Target: Cytochrome c domain-containing protein from Cupriavidus

Target sequence: MWHAALRLALASLATVLMAGAAHAEGQLQRGHANYVLHCSGCHLPDGSGKPAAGIPDMRATVPRLLATAAGRAFLIQVPGTSGSSLKDAEVAELMNWMLPALTGRQDIAPFTTEEVTRDRNQRLDDVAAHRAAILGTNR

Starting minibinder sequence: MPLTNPELNVMFQLFAKIAREEGDQEAIEGMELIRREQRYRRYGDDDDDDERRRRYRDIRRIYRRLRRRYRDRYSDDYIDDLERRYANQ

All structures and effects on binding described here are computed, and none has been measured in an experiment.

## Variant 1: Ala16 and Glu32

The binder carries Ala16→Ser/Glu32→His. In the parent, here the starting design, Ala16 on helix 1 grazes target Leu37, while Glu32 on helix 2 hydrogen-bonds to target His32 and packs against Val36 and Pro45. The predicted effect is unfavorable for binding.

No reliable pose emerges. Histidine may lack the reach of glutamate, and serine puts a hydroxyl beside a hydrophobic residue, but the two effects cannot be separated.

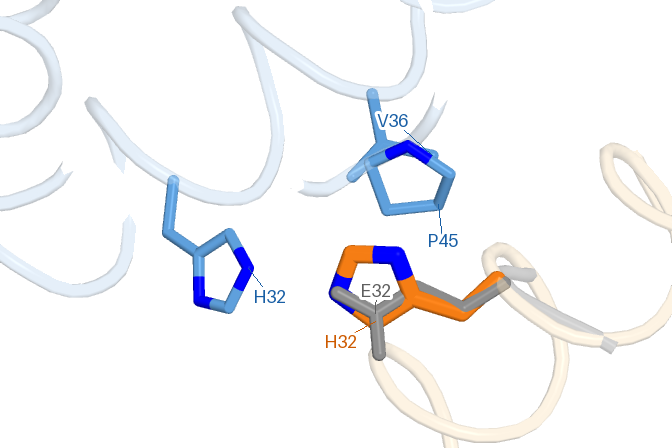
Glu32→His near target His32, Val36 and Pro45, with the old side chain gray, the new one orange and target residues blue. These views use one predicted model apiece and draw its polar contacts as dashes; a bond that most other predictions lack is treated as absent in the text.

## Variant 2: Ile28 and Glu32

Ile28→Arg/Glu32→Gln changes two binder residues that meet target His32, the first by packing and the second by a hydrogen bond. The variant's modelled engagement with the target likely fades.

Its placement is uncertain. Together the substitutions remove a negative charge and add a positive one, which may suit the surroundings of target His32 poorly.

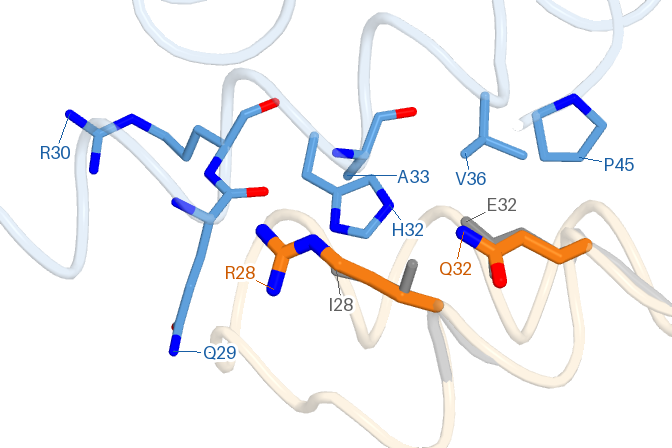
Ile28→Arg/Glu32→Gln laid onto the parent's pose, with target His32, Ala33, Val36 and Pro45.

## Variant 3: Gln25 and Arg35

The substitutions are Gln25→Ser/Arg35→Thr, both on binder helix 2. Gln25 only brushes target Gln29 and His32, whereas Arg35 hydrogen-bonds to the backbone of Val36 and Leu37 and rests on Gly41. For the complex, this is predicted to be an affinity-reducing change.

The binder has no dependable pose. Threonine is probably too short to reach the backbone that arginine engages, though Ser25 may also contribute.

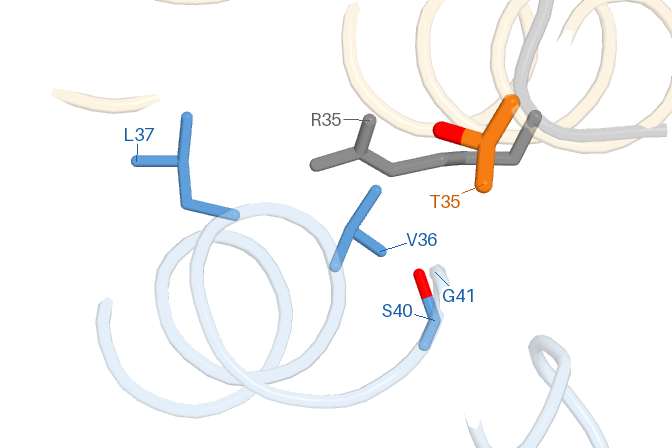
Arg35→Thr beside target Val36, Leu37, Ser40 and Gly41.

## Variant 4: Gly23 and Arg35

Gly23→Gln/Arg35→Met pairs a binder loop residue that skims target Gln29 with the arginine that bonds to the target backbone. Computationally, this binder binds less favorably than the parent.

The complex is again poorly defined. Methionine keeps much of arginine's length but cannot donate side-chain hydrogen bonds, so length alone may be insufficient. Losing a flexible loop glycine is another possible cost.

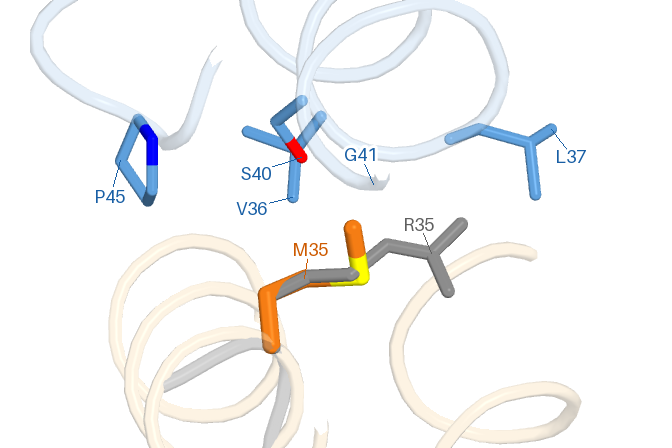
Arg35→Met laid onto the parent's pose, with target Val36, Leu37, Ser40, Gly41 and Pro45.

## Variant 5: Gln25

Gln25→Leu alone replaces a polar binder residue in light contact with target Gln29 and His32. Predicted affinity goes down.

No trustworthy pose is found. Leucine may be a poor partner for these polar neighbors, but such marginal contacts do not really explain the result.

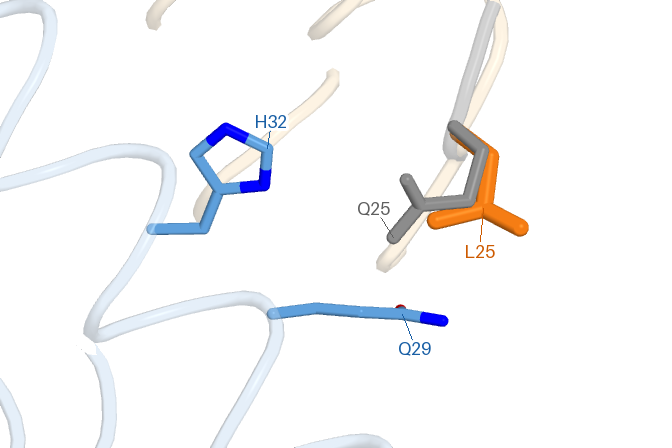
Gln25→Leu near target Gln29 and His32.

## Variant 6: Phe12 and Arg20

Phe12→Tyr/Arg20→Tyr alters binder helix 1. Phe12 packs against target Leu37, and Arg20 forms a hydrogen bond with Asn34 and a salt bridge with Glu90. The computed effect on binding is unfavorable.

The variant cannot be placed with confidence. Tyrosine cannot make the salt bridge at position 20, and it adds bulk and polarity to the nonpolar contact at 12. Either could be responsible.

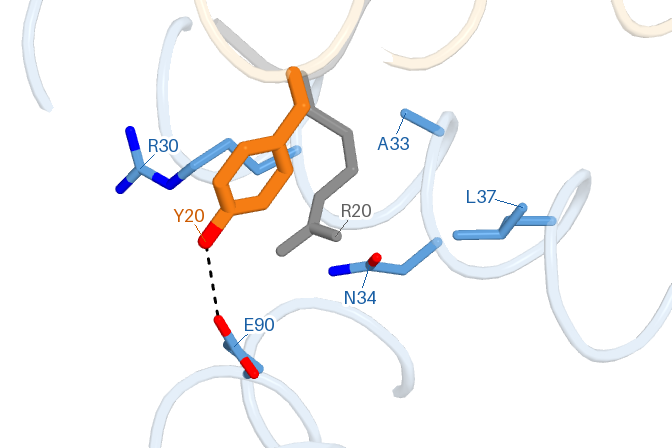
Arg20→Tyr with target Arg30, Ala33, Asn34, Leu37 and Glu90.

## Variant 7: Arg20 and Asp45

Arg20→Gly/Asp45→Gln removes the binder side chain that meets target Asn34 and Glu90, and neutralizes a loop residue just within reach of target Lys50. Engagement with the target is expected to weaken.

The pose is unresolved. Charge complementarity is plausibly lost at both sites, and glycine may also loosen helix 1.

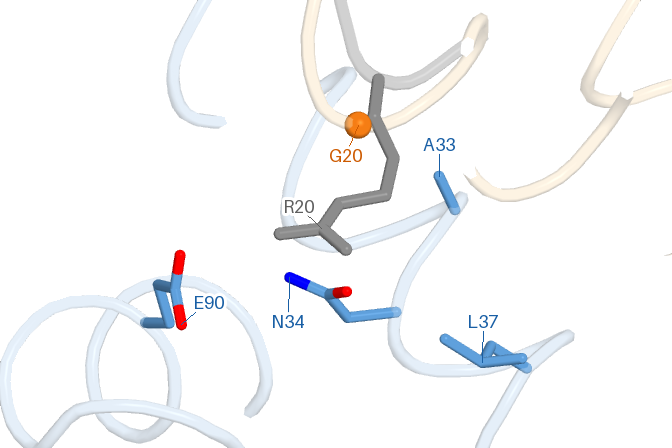
Arg20→Gly with target Ala33, Asn34, Leu37 and Glu90.

## Variant 8: Arg20 and Arg35

Arg20→Ser/Arg35→Gln replaces the binder's hydrogen-bond donors to target Asn34 and to the Val36 and Leu37 backbone. In the modelled complex, the change is affinity-reducing.

No settled arrangement results. Both replacements can form hydrogen bonds, but they are shorter and uncharged, suggesting that polarity alone is not enough at one or both positions.

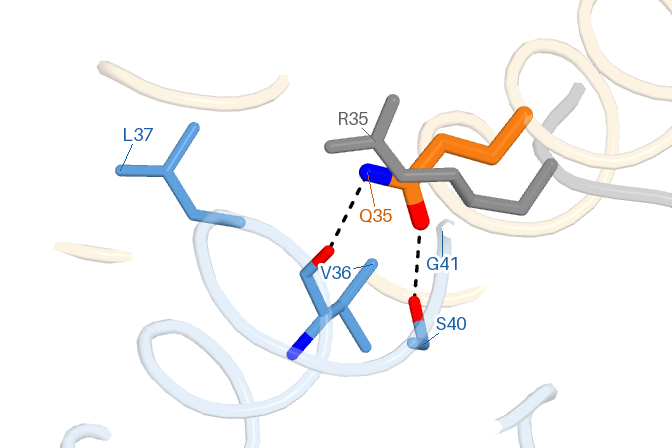
Arg35→Gln beside target Val36, Leu37, Ser40 and Gly41.

## Variant 9: Ile28

Ile28→Gln changes only the binder residue that packs against target His32. In the computation, the variant binds unfavorably compared with the parent.

It lacks a reliable pose. This isolated substitution suggests that the histidine ring is better served by a branched, nonpolar neighbor, which also fits the earlier variant containing Arg28.

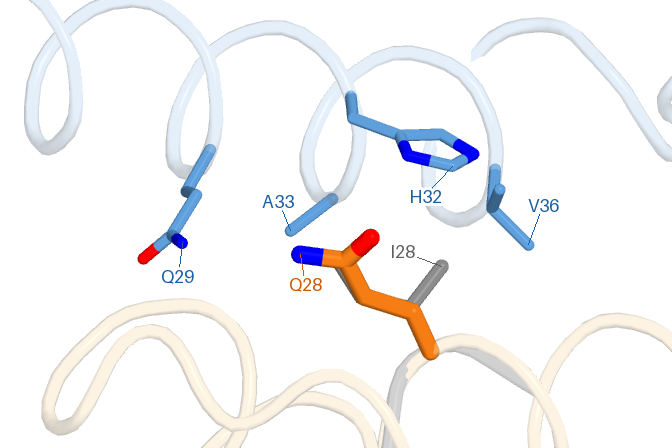
Ile28→Gln laid onto the parent's pose, with target Gln29, His32, Ala33 and Val36.

## Variant 10: Ala19 and Arg20

The binder carries Ala19→Ser/Arg20→Lys. Ala19 lies at the edge of contact with target Ala33, and Arg20 engages Asn34 and Glu90. Predicted affinity falls.

The placement remains doubtful even though lysine preserves the charge. Arginine's broad guanidinium group may matter, but Ser19 could be the cause, and no variant changes position 20 alone.

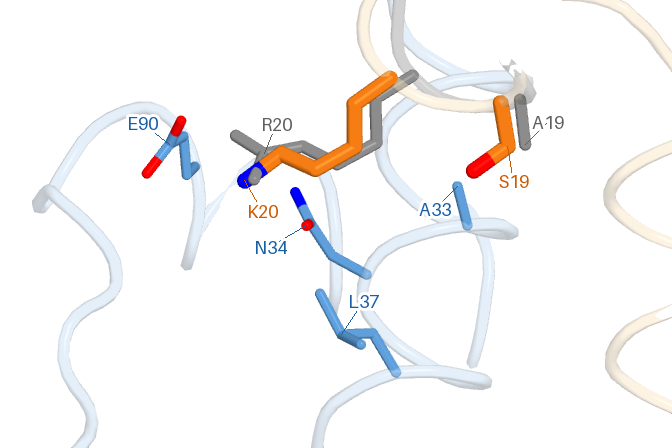
Ala19→Ser/Arg20→Lys with target Ala33, Asn34, Leu37 and Glu90.

## Variant 11: Phe12

Phe12→Leu exchanges the binder's aromatic contact with target Leu37 for an aliphatic one. The predicted effect is favorable for binding, and this variant becomes the parent.

Leu12 still packs against Leu37, now joined by binder Ala16. Binder Met31 gains packing on target Ala33, and Arg35 on Val36. Binder Glu32 leaves Pro45, while Arg39 loses both its hydrogen bond to the Gly49 backbone and its proximity to the like-charged Lys50. The smaller side chain probably lets the helices settle more closely around Leu37.

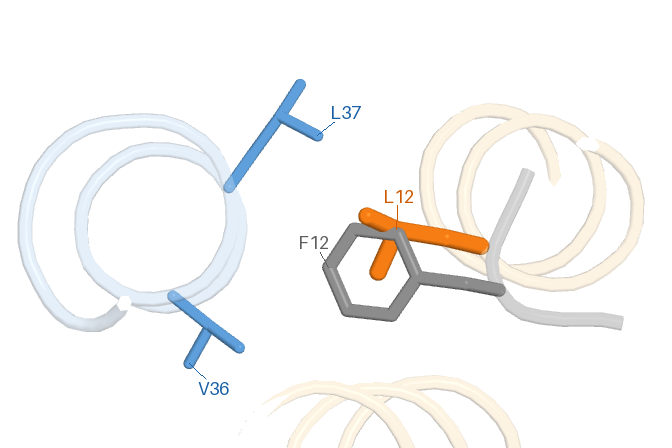
Phe12→Leu beside target Val36 and Leu37.

## Variant 12: Met31

Met31→Tyr replaces a binder helix 2 residue lying across target Ala33, Val36 and Leu37. Modelled engagement with the target likely fades sharply.

No credible pose remains. Flexible methionine can follow this hydrophobic surface, whereas a rigid ring with a hydroxyl probably crowds it.

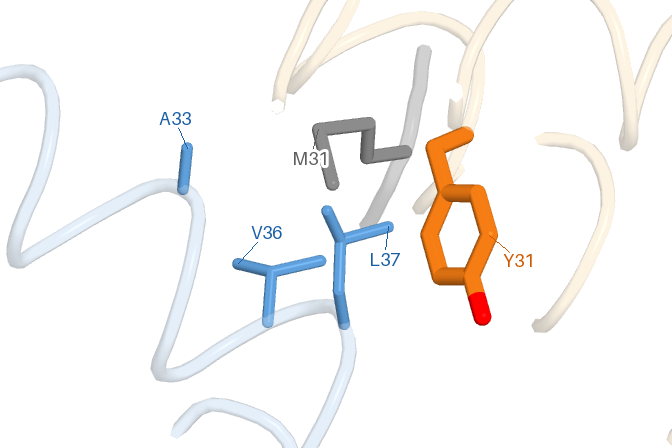
Met31→Tyr against target Ala33, Val36 and Leu37.

## Variant 13: Gln13 and Lys17

Gln13→His/Lys17→Glu falls on binder helix 1, where Gln13 grazes target Leu37 and Lys17 has no consistent target contact. For the complex, the pair is a predicted affinity-reducing change.

Neither new residue holds a contact, and a hydrogen bond from the binder's Gly23 backbone to target Gln29 disappears. The charge reversal may act indirectly, but the contacts offer no clear explanation.

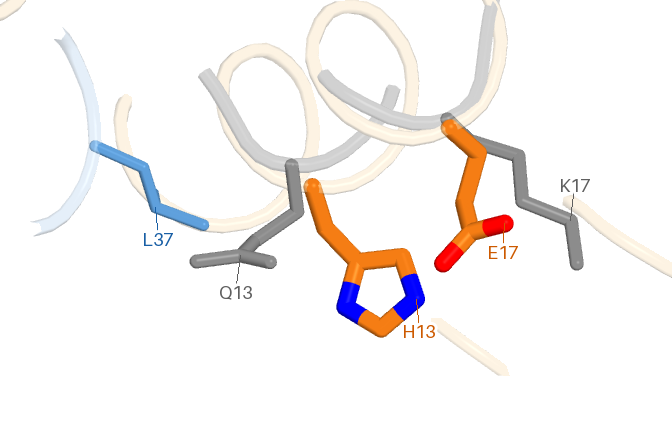
Gln13→His/Lys17→Glu with target Leu37.

## Variant 14: Arg39 and Ile79

The substitutions are Arg39→His/Ile79→Val. In the current parent, binder Arg39 hydrogen-bonds to the backbone of target Ser40 and packs against Gly41, Leu44 and Pro45. Ile79, on helix 4, makes no lasting target contact. Computationally, the variant binds far more favorably than the parent, and both substitutions are carried forward.

His39 hydrogen-bonds to the backbone of target Cys42 and packs against Cys42 and Leu44. Binder Glu32 regains Pro45, Arg35 adds Ser40 and Tyr43 adds Ala53, although the Gly23 bond to Gln29 is lost. A compact, largely neutral ring may fit better here, near target Lys50. Val79 stays out of contact, so His39 is the likelier cause, but it is not tested alone.

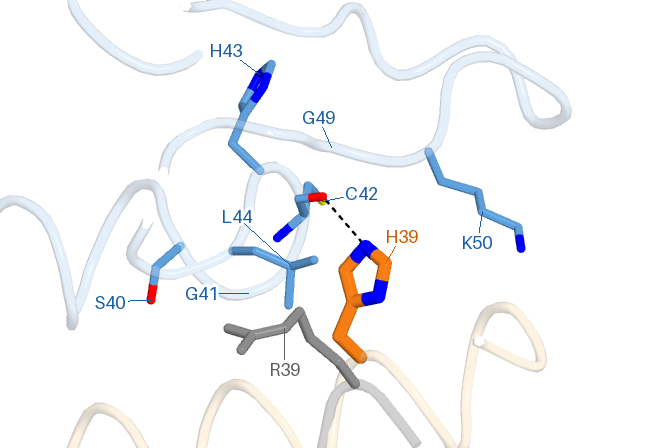
Arg39→His with target Ser40, Gly41, Cys42, His43, Leu44 and Lys50.

## Variant 15: Leu12 and Glu32

Leu12→Lys/Glu32→Lys places positive charges at the binder's contact with target Leu37 and at its contact with His32, Val36 and Pro45. Predicted affinity drops steeply.

Lys32 keeps the hydrogen bond and packing, adds packing on target His32, and the binder's Gly23 bond to Gln29 returns. Lys12, however, makes no stable contact. Binder Ala16 also loses Leu37, and Arg35 loses its packing on Val36 and Gly41. This points toward disruption around Leu37, without excluding a cost from the charge reversal at 32.

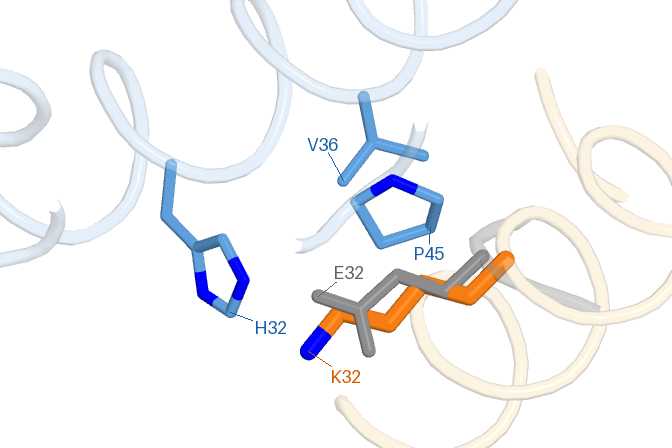
Glu32→Lys with target His32, Val36 and Pro45.

## Variant 16: Leu12 and Arg42

Leu12→Ala/Arg42→Met shortens the binder side chain on target Leu37 and replaces an arginine that only brushes Cys42. The computed effect is strongly unfavorable for binding.

The pose becomes unreliable. Alanine is probably too small to cover Leu37, although a contribution from Met42 cannot be ruled out.

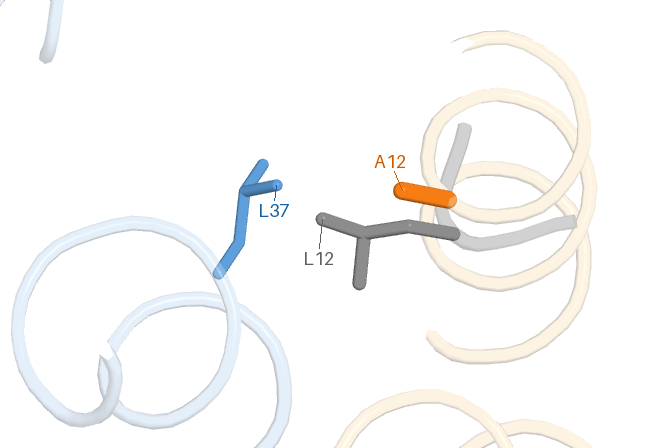
Leu12→Ala beside target Leu37.

## Variant 17: Arg42

Arg42→Gln alone changes the binder residue at the fringe of target Cys42. Predicted engagement likely remains steady, and the parent is retained.

Gln42 has no persistent target contact. The arginine appears dispensable, which makes Leu12→Ala the stronger suspect in the preceding variant.

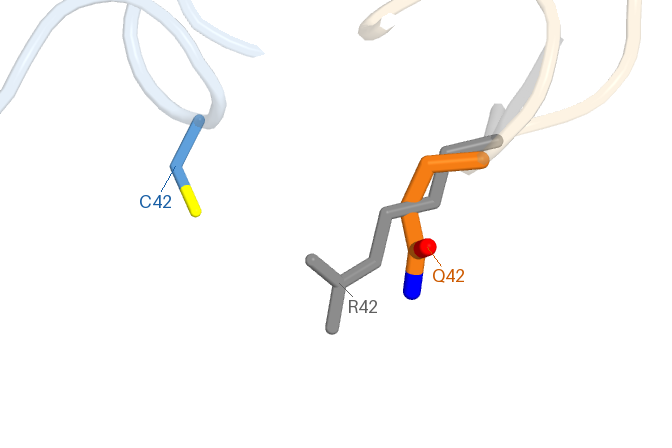
Arg42→Gln near target Cys42.

## Variant 18: Gln25 and His39

Gln25→Ser/His39→Ala shortens two binder side chains. Gln25 lightly touches target Gln29 and His32, while His39 bonds to the Cys42 backbone and packs against Cys42 and Leu44. In the modelled complex, this is a strongly affinity-reducing change.

Ser25 still brushes Gln29, but Ala39 retains only a glancing contact with Leu44. Binder Ile28 loses target Ala33, Arg35 loses Ser40 and Tyr43 loses Ala53. The missing histidine is the likelier cause, though every variant altering Gln25 has also fared worse.

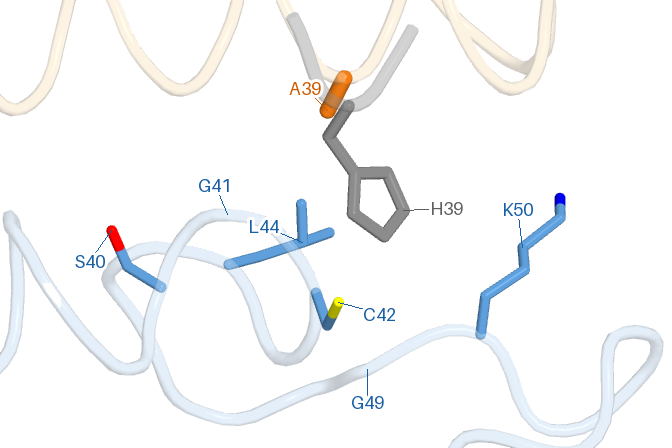
His39→Ala with target Ser40, Gly41, Cys42, Leu44, Gly49 and Lys50.

## Variant 19: Met1 and Gly30

Met1→Gly/Gly30→Ala changes the binder's N-terminus and a helix 2 position, neither in regular contact with the target. Computationally, the variant binds more favorably than the parent, and both substitutions are kept.

The new residues also stay off the target, so contacts do not explain the gain. Alanine may stabilize the helix that carries most of the interface, but its effect is not isolated.

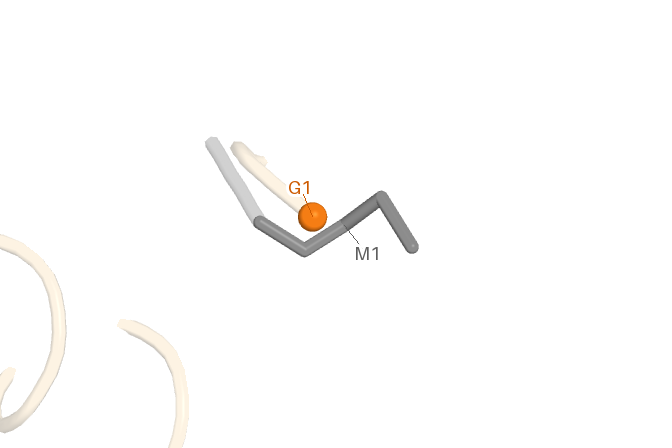
Met1→Gly, with no target residue close enough to be drawn.

## The final design

Variant 19 is the best overall, carrying Met1→Gly/Phe12→Leu/Gly30→Ala/Arg39→His/Ile79→Val. Its interface is modelled with confidence, and its predicted binding is far better than that of the starting design.

Final sequence: GPLTNPELNVMLQLFAKIAREEGDQEAIEAMELIRREQHYRRYGDDDDDDERRRRYRDIRRIYRRLRRRYRDRYSDDYVDDLERRYANQ

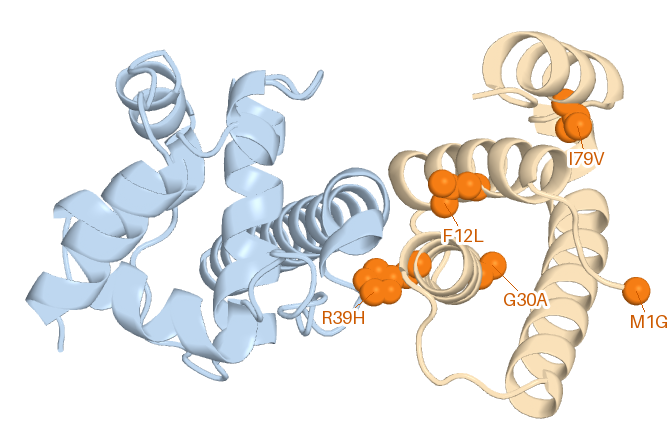
The whole final complex, with the target pale blue, the binder pale orange and side chains that differ from the start as orange spheres.

## What the target wants from a binder

The predictions favor close nonpolar packing on the target helix bearing Ala33, Val36 and Leu37. On the binder, that means leucine at 12 and a small Ala16 against Leu37, flexible Met31 across the patch, and Ile28 against His32 and Ala33. Single substitutions support leucine over phenylalanine at 12, and argue against glutamine at 28, tyrosine at 31 and leucine at 25.

Around this patch, they favor keeping binder Arg20 for target Asn34 and Arg30, Glu32 for His32, and Arg35 for the Val36 and Leu37 backbone. These positions change only in paired substitutions, so their individual importance is less certain.

Toward the target loop, the favored residue at binder position 39 is histidine, bonding to the Cys42 backbone and packing on Leu44 and Lys50. Binder Arg36 rests on Pro45, Tyr43 covers Lys50, Ala53 and Ile55, and Asp45 forms a salt bridge with Lys50. Binder position 42 tolerates glutamine.

On the weaker evidence of paired substitutions, the predictions disfavor a charged or very small residue at binder position 12, alanine at 39, and giving up the arginines at 20 and 35.